Researcher: The surface this binder is meant to cover belongs to a bacterial aspartyl protease, where helices, strands and loops present a mix of hydrophobic and charged side chains.

The target sequence is: MGLVYADLEVRRESGPSCNVRFLVDSGATLSVLPWQVWHTLGLKPLRSMVFTLADGTTMRRRVSGCWFRFRGIEAPSPVILGQRRDTALLGTLTLEALGLVLNPFERTLRPMRMILALAGLRERVEPRPSRRLGRRGTCPGRMLTCDA

The 72-residue minibinder starts as: EKIEEYKLRSLIFTLIEKNGEEYFEIEYLGEGRLKREMYSSKDALKYFKRHVKVMSEVFGPENVKYVIIKVE

The two are predicted to dock like this:
Amino acid sequence: MGLVYADLEVRRESGPSCNVRFLVDSGATLSVLPWQVWHTLGLKPLRSMVFTLADGTTMRRRVSGCWFRFRGIEAPSPVILGQRRDTALLGTLTLEALGLVLNPFERTLRPMRMILALAGLRERVEPRPSRRLGRRGTCPGRMLTCDA
Amino acid sequence: EKIEEYKLRSLIFTLIEKNGEEYFEIEYLGEGRLKREMYSSKDALKYFKRHVKVMSEVFGPENVKYVIIKVE
């Protein structure tokens, strides 16, 4: 089985970006940033999480979040703050956030489908841009909140 | 453990259902800037649920909100 790599930009919400070559790992939920990448970005840990390995042992890793960009598509995603010897891994949660699927025959990442965002559909304090008519917060219908 | 304050406090995940299609939106509120990404997928509901769950575990449930909007 050949390895699949993808080049993405990663960054904090503000600040410089890093170009990183990730190994696409469809068996991993969270992406992993190598130590020098997240150090250069200045990422701060948000929490520690415990992961169970295949042999039943556990390990603890700090996690954070950052922005990923691939061919004009951006999304935030959580990341494991990798140790010095960890490689860059692109996990399924980040792929899903970017709307990407692995094509196993071509060994490439392909976009699912891109739709223009529908802004301002929730009842929030701030007004939302209206369409060409200039109206605020207009949406074609809504449920204010729901359970997950 | 307490996680150091993340300067940005809110992620909002929105699932929109319109005309038989589902759209998944991520909204990230930070440093006075609003970021949004949305896409349509037959798996949008699945991704929405996974992201809400995992992001709540990572960022804390108080920093993650969700909305479901049905357009009728």
């Amino acid at each position: 089985m050949g390895l699949v790599y993808a080049d993405l930009e990663v960054r904090r919400e503000s600040g410089p970006s890093c170009n990183v070559r990730f190994l696409v790992d469809s068996g991993a939920t969270l992406s992993v940033l190598p130590w020098q990448v997240w150090h250069t970005l200045g990422l701060k840990p948000l929490r520690s999480m415990v992961f169970t390995l295949a042999d039943g042992t556990t390990m603890r890793r700090r996690v954070s979040g950052c922005w990923f960009r691939f061919r004009g598509i951006e999304a935030p995603s959580p990341v494991i703050l990798g140790q010095r010897r960890d490689t860059a891994l692109l996990g399924t949660l980040t792929l899903e956030a970017l709307g990407l699927v692995l094509n196993p025959f071509e060994r490439t990442l392909r976009p699912m489908r891109m739709i223009l965002a529908l802004a301002g559909l929730r009842e929030r304090v701030e007004p939302r841009p209206s369409r060409r008519l200039g109206r605020r917060g207009t949406c074609p219908g809504r449920m204010l909140t729901c359970d997950a | 453990e307490k996680i150091e304050e993340y300067k940005l406090r809110s992620l909002i995940f929105t699932l929109i259902e319109k005309n038989g299609e589902e759209y998944f939106e991520i909204e990230y509120l930070g440093e006075g800037r609003l970021k949004r990404e949305m896409y349509s997928s037959k798996d949008a509901l699945k991704y929405f649920k996974r992201h809400v769950k995992v992001m709540s575990e990572v960022f804390g449930p108080e920093n993650v909100k969700y909305v479901i909007i049905k357009v009728e």

Modeller: Every structure and binding change discussed here is a computational prediction, with no experimental observation behind it. Mutations are always in the binder, and each mutant is compared with the parent sequence, meaning the best design so far. The starting binder has no reliable placement on the target.

Researcher: Does the L8N/Y39D/V58D/K70W mutant hold onto the target as well as the start?

Modeller: No, it is predicted to hold on less well. Three largely hydrophobic side chains, in a loop, strand 3 and the helix, turn polar or acidic, while strand 4 gains a tryptophan. Neither version docks convincingly, so contacts cannot explain the drop.

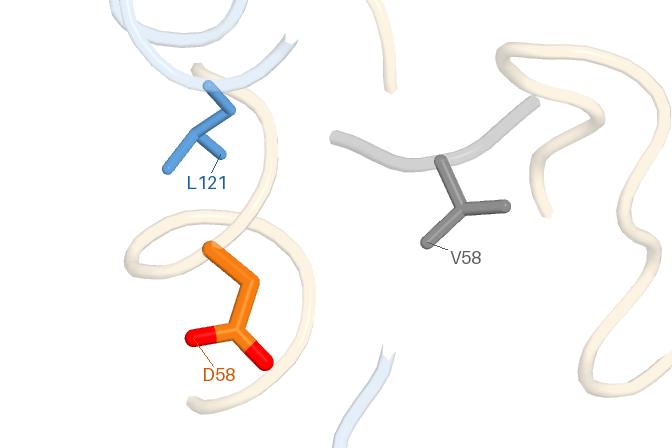
V58D near target L121, with the parent overlaid on the mutant's pose, the old side chain gray, the new one orange and target residues blue. Only one of the repeated predictions is pictured each time, with dashes for its possible hydrogen bonds; some don't hold up in repeat predictions, and the text doesn't count them.

Researcher: Imagine a version differing only by Y23M/R50I. How would its affinity compare?

Modeller: Lower predicted affinity. Strand 2 loses an aromatic ring and the helix a positive charge, and the binder's placement remains uncertain.

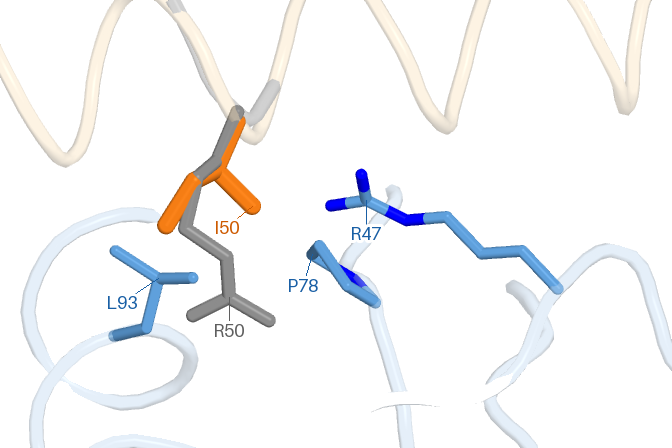
R50I with target R47, P78 and L93, the parent overlaid on the mutant's pose.

Researcher: Would G30Y/R36I/Y47I/V58E make the binder better?

Modeller: Probably not; the prediction is worse. A flexible glycine in strand 2 becomes bulky, isoleucines enter strand 3 and the helix, and the helix gains an acid. There is no dependable interface to interpret.

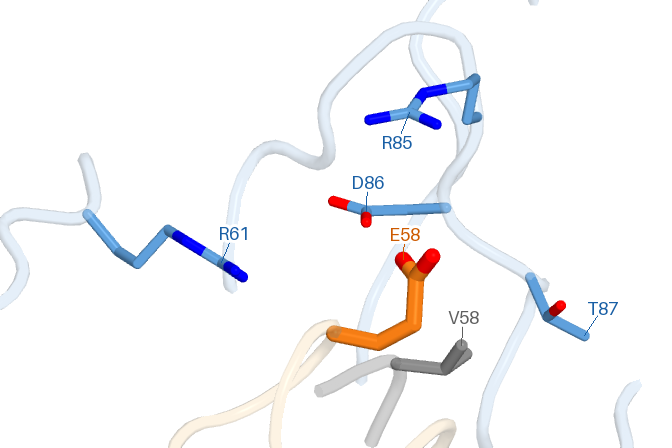
V58E with target R61, R85, D86 and T87, the parent overlaid on the mutant's pose.

Researcher: Is L29P/Y39F/F59Q/I69V favourable or unfavourable for binding?

Modeller: Unfavourable, as modelled. Proline could disrupt strand 2, and glutamine removes a hydrophobic ring from the helix, while the changes in strands 3 and 4 are milder. Without a settled pose, the cause stays conjectural.

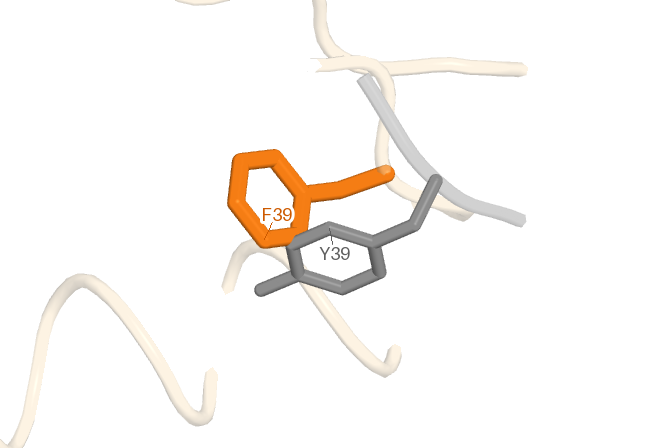
Y39F, the parent overlaid on the mutant's pose, with no target residue near enough to draw.

Researcher: Does E57R/F59Y reduce binding?

Modeller: No, predicted binding stays about level. Reversing a charge and adding a hydroxyl on the helix still leaves the binder unplaced, and the parent sequence is kept.

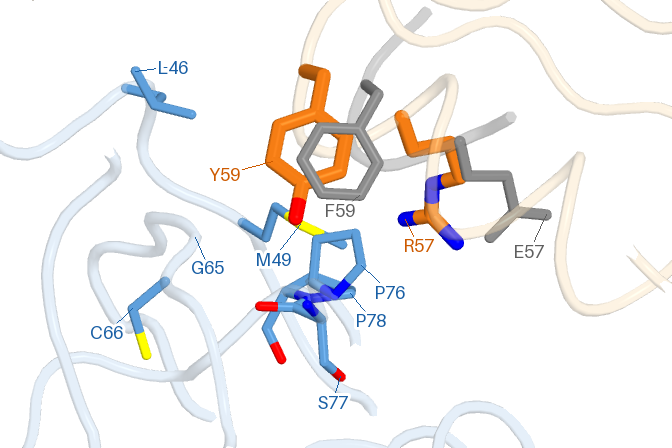
F59Y and E57R with target residues including L46, M49, G65 and P78.

Researcher: Does E27Y/L34D/R36F/V54N weaken or strengthen binding?

Modeller: It weakens predicted binding. Two charged strand residues become aromatic, while hydrophobic residues in strand 3 and the helix become acidic or polar. No trustworthy contacts show which matters.

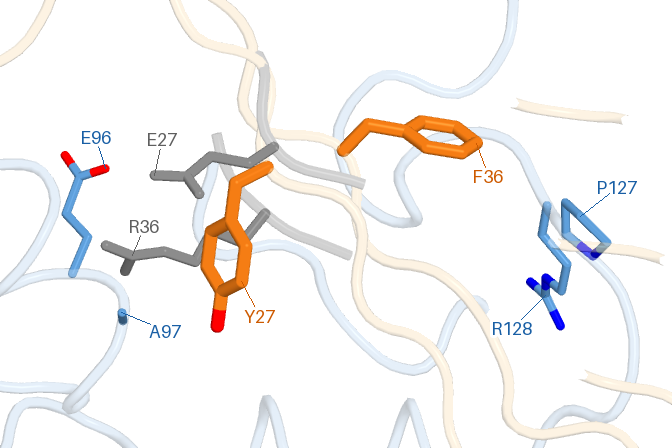
R36F and E27Y with target E96, A97, P127 and R128, the parent overlaid on the mutant's pose.

Researcher: Does L8D/M38F/R50Y/Y66F hold on as well as the parent sequence?

Modeller: No, its computed hold is weaker. The loop gains an acid, strand 3 and the helix gain rings, and strand 4 loses a hydroxyl. Docking is again too uncertain to supply a reason.

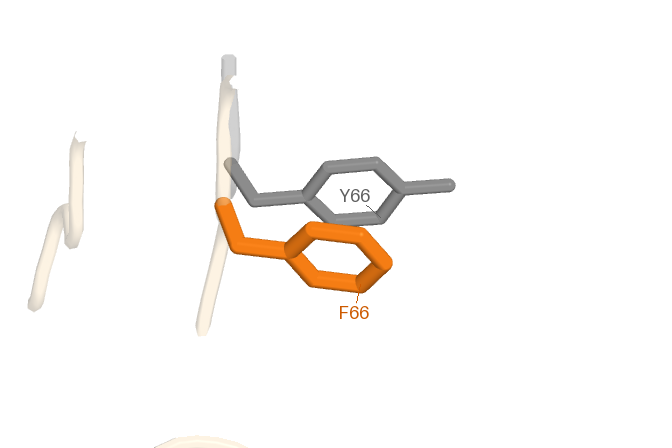
Y66F, the parent overlaid on the mutant's pose, with no target residue within drawing range.

Researcher: Suppose only I26F/E37N changes. How does affinity compare?

Modeller: Predicted affinity is higher, and this becomes the parent sequence. The binder now takes a defined position. Its F26, in strand 2, rests against target A97, and its N37, in strand 3, hydrogen-bonds to the backbone of target E74. The larger ring plausibly fills space beside the small alanine, while asparagine can donate a hydrogen bond and avoids placing one acid near another. Neither mutation is tried alone, so the credit cannot be divided.

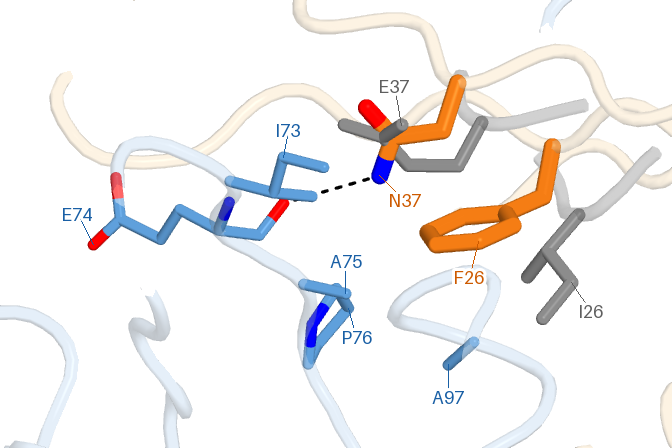
E37N and I26F with target I73, E74, A75, P76 and A97.

Researcher: Would E17Q/E22Q/S40L/Y47N improve on that?

Modeller: Probably not; it is predicted to be far worse, and the defined pose disappears. In the parent sequence, E17 and E22 make no lasting target contact. Binder S40, in strand 3, pairs backbones with target R113 and touches target I115, while helix residue Y47 lies against target E96 and M112. Disturbing those two sites seems the likelier cause.

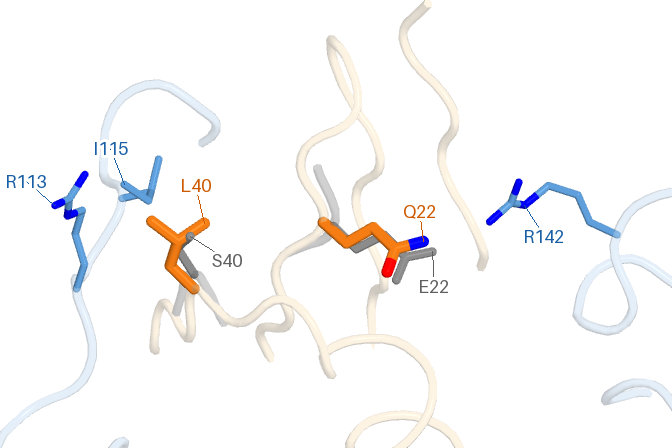
S40L and E22Q with target R113, I115 and R142, the mutant overlaid on the parent's pose.

Researcher: Is L8G/L29K/M55F/Y66H favourable or unfavourable?

Modeller: Neither; the prediction is neutral, so it is not carried forward. L8G gives up loop contacts with target W67 and P76. Y66H loses strand 4's backbone pairing with target R128 and its packing along that loop, while binder position 29 stays out of contact. On the helix, M55F extends its reach from target P78 to target P76, S77 and L93 as well. Gains and losses may cancel.

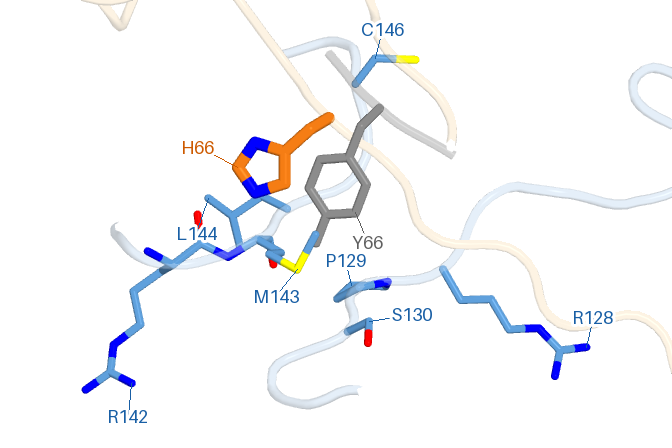
Y66H with target residues including R128, P129, S130 and R142.

Researcher: Does Y47H/H51L reduce binding?

Modeller: Yes, predicted binding falls sharply, and the pose becomes unreliable. Both original helix residues touch target E96. Binder Y47 also reaches target M112, and binder H51 meets target L93 and hydrogen-bonds to that glutamate. Leucine's side chain cannot make this bond, and histidine offers less surface than tyrosine, so either could contribute.

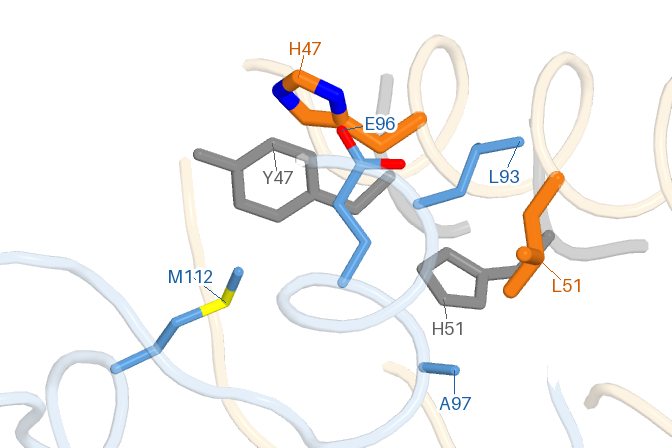
H51L and Y47H with target L93, E96, A97 and M112.

Researcher: Does L29V/F59W weaken or strengthen binding?

Modeller: It weakens it in the prediction. Binder position 29 has no persistent contact either way. On the helix, W59 keeps phenylalanine's contacts with target L46, G65 and P78 and adds target S77. Elsewhere, binder E25 gains a salt bridge to target R122, and binder P61 leaves target R131. These contacts do not clearly explain the decline, though tryptophan might fit awkwardly.

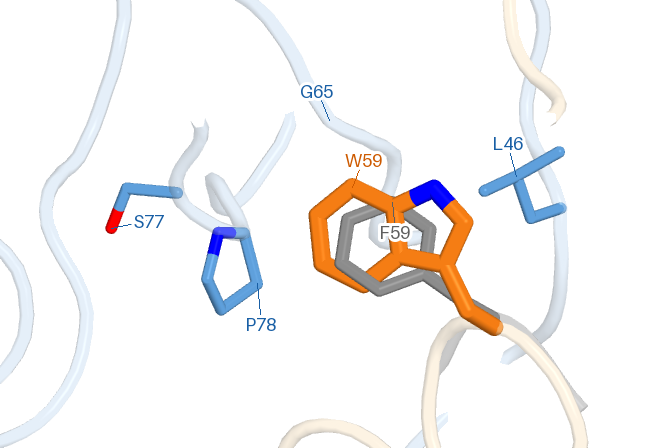
F59W with target L46, G65, S77 and P78.

Researcher: Does E27D/R50A/S56Q/V67L still hold on as well?

Modeller: No, it is expected to hold on far less well, with no dependable pose. The parent sequence has salt bridges from E27 in strand 2 to target R122 and from R50 in the helix to target E96. Its R50 and S56 hydrogen-bond to target T92 and S130 respectively, and its V67 nestles against target R122, V125 and P127. Shortening the acid and removing the arginine could break those links, but all four mutations alter contacting residues.

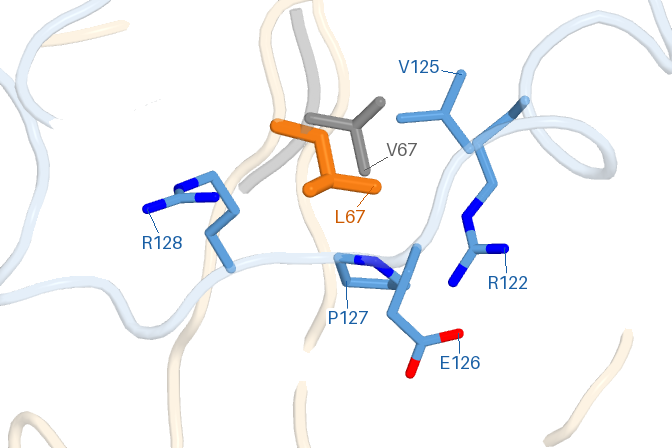
V67L with target R122, V125, E126, P127 and R128, the mutant overlaid on the parent's pose.

Researcher: Imagine the parent sequence with just I16K/Y47L. How would affinity compare?

Modeller: Computed affinity is lower, and placement turns uncertain. I16K puts a charge where strand 1 meets hydrophobic target L118, and Y47L removes the ring lying against target E96 and M112. Asparagine, histidine and leucine at binder position 47 all accompany loss of the pose, suggesting that tyrosine matters, although each comes with other mutations.

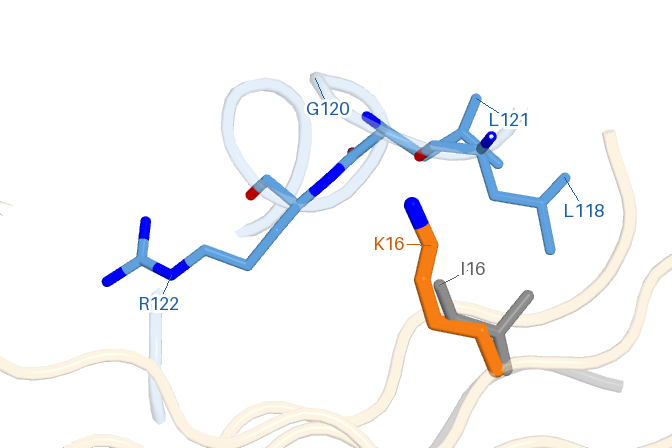
I16K with target L118, G120, L121 and R122, the mutant overlaid on the parent's pose.

Researcher: Would I3P/Y28W/M55Y/V67E make the binder better?

Modeller: Probably, yes. The predicted gain is large, making this the parent sequence. Where binder M55 touches only target P78, Y55 also meets target S77 and L93 and hydrogen-bonds to the backbone of target P76. Tyrosine seems to suit a hydrophobic patch with an accessible backbone group. In strand 2, Y28W keeps target A75 and P76, leaves target W67, and trades a hydrogen bond to target E74's backbone for packing. V67E retains only target V125, and I3P loses a glancing contact with target L46. The binder also shifts, bringing its E5 to target S14 and its Y6 to target L43 and G65. The gain belongs to the combination.

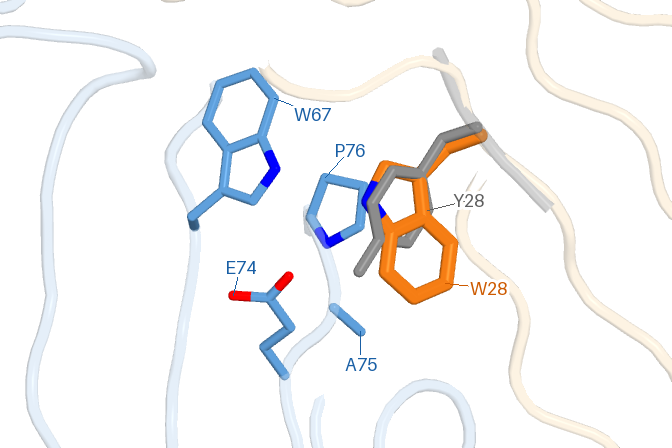
Y28W with target W67, E74, A75 and P76.

Researcher: Is W28Y/Y66G favourable or unfavourable?

Modeller: Strongly unfavourable in the prediction. The restored Y28 meets target E13 and W67 instead of target E74, A75 and P76. Y66G loses backbone pairing with target R128 and contacts with target P129, S130 and R132. The binder moves, and its E5 loses a salt bridge to target R12. Glycine may loosen strand 4, but the earlier mutant containing Y66H loses similar contacts without a net penalty, so that loss alone is an uncertain explanation.

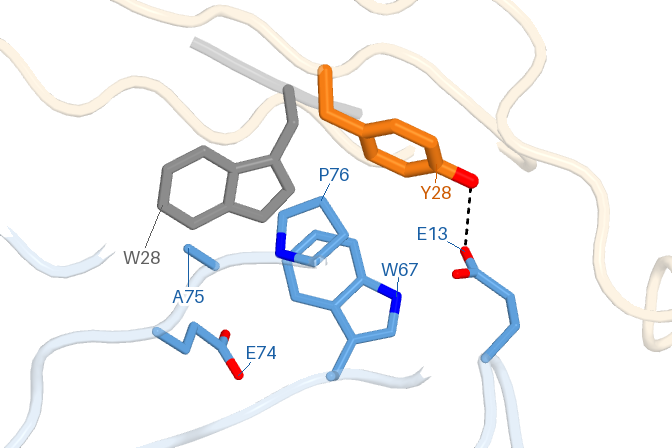
W28Y with target E13, W67, E74, A75 and P76.

Researcher: Does G30S/V71L reduce binding?

Modeller: No, modelled binding holds, and the parent sequence stays. Binder position 30 only grazes target E13 either way. Near the binder's end, V71L swaps target L121 for target L118 and G120, plausibly an even hydrophobic trade. Binder I16 also regains target L118, while binder E31 loses its salt bridge to target R11.

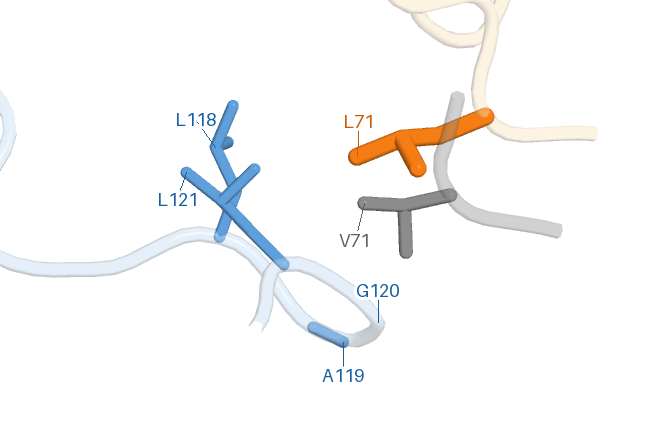
V71L with target L118, A119, G120 and L121.

Researcher: Does N37H/V54S weaken or strengthen binding?

Modeller: It greatly weakens predicted binding. Binder N37 hydrogen-bonds to the backbones of target E74 and A97 and touches target M114, whereas H37 only rests against target I73. Binder S54 still meets target L93, though serine is less hydrophobic than valine. The pose shifts, separating binder E5 from target R12. Histidine probably cannot reproduce asparagine's bridging geometry, but V54S may share the blame.

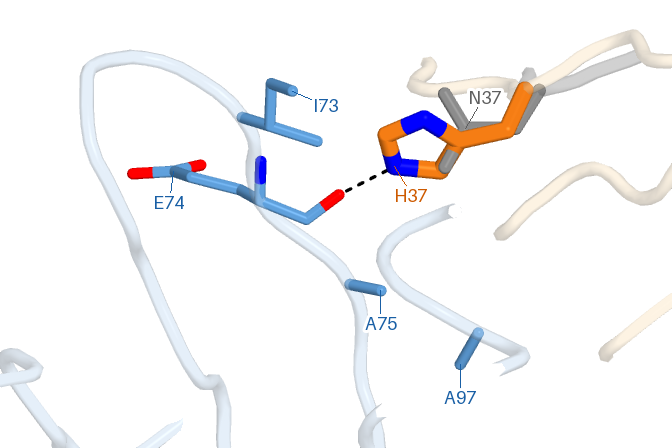
N37H with target I73, E74, A75 and A97, the parent overlaid on the mutant's pose.

Researcher: Which design comes out best overall?

Modeller: The one carrying I26F/E37N and I3P/Y28W/M55Y/V67E. It is predicted to bind far better than the start, with a confidently modelled interface.

Its sequence is: EKPEEYKLRSLIFTLIEKNGEEYFEFEWLGEGRLKRNMYSSKDALKYFKRHVKVYSEVFGPENVKYEIIKVE

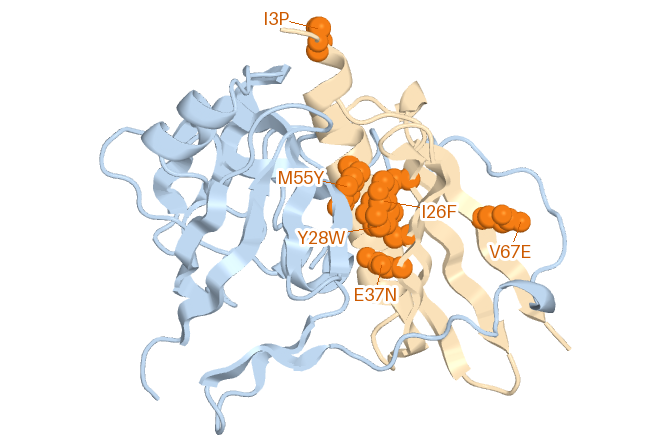
The whole final complex, with the target pale blue, the binder pale orange and side chains that differ from the start as orange spheres.

Researcher: What does this target want from a binder?

Modeller: The predictions favour aromatic side chains over the target's E74 to P78 stretch and neighbouring L93 and A97. Binder F26, W28, Y55 and F59 supply them, with Y55 adding a hydrogen bond. A small neutral amide at binder position 37 links the backbones of target E74 and A97.

Around that centre, they favour keeping binder Y47, R50 and H51 at target E96, offering ring surfaces and a positive charge, and acids at binder positions 5 and 25 opposite target R12 and R122. Binder Y6, M38 and Y66 add backbone pairing with target G65, I115 and R128.

They argue against removing the side chains around target E96, and against histidine at binder position 37, tryptophan at 59 or glycine at 66. Every mutant combines mutations, so each single-position preference remains an inference.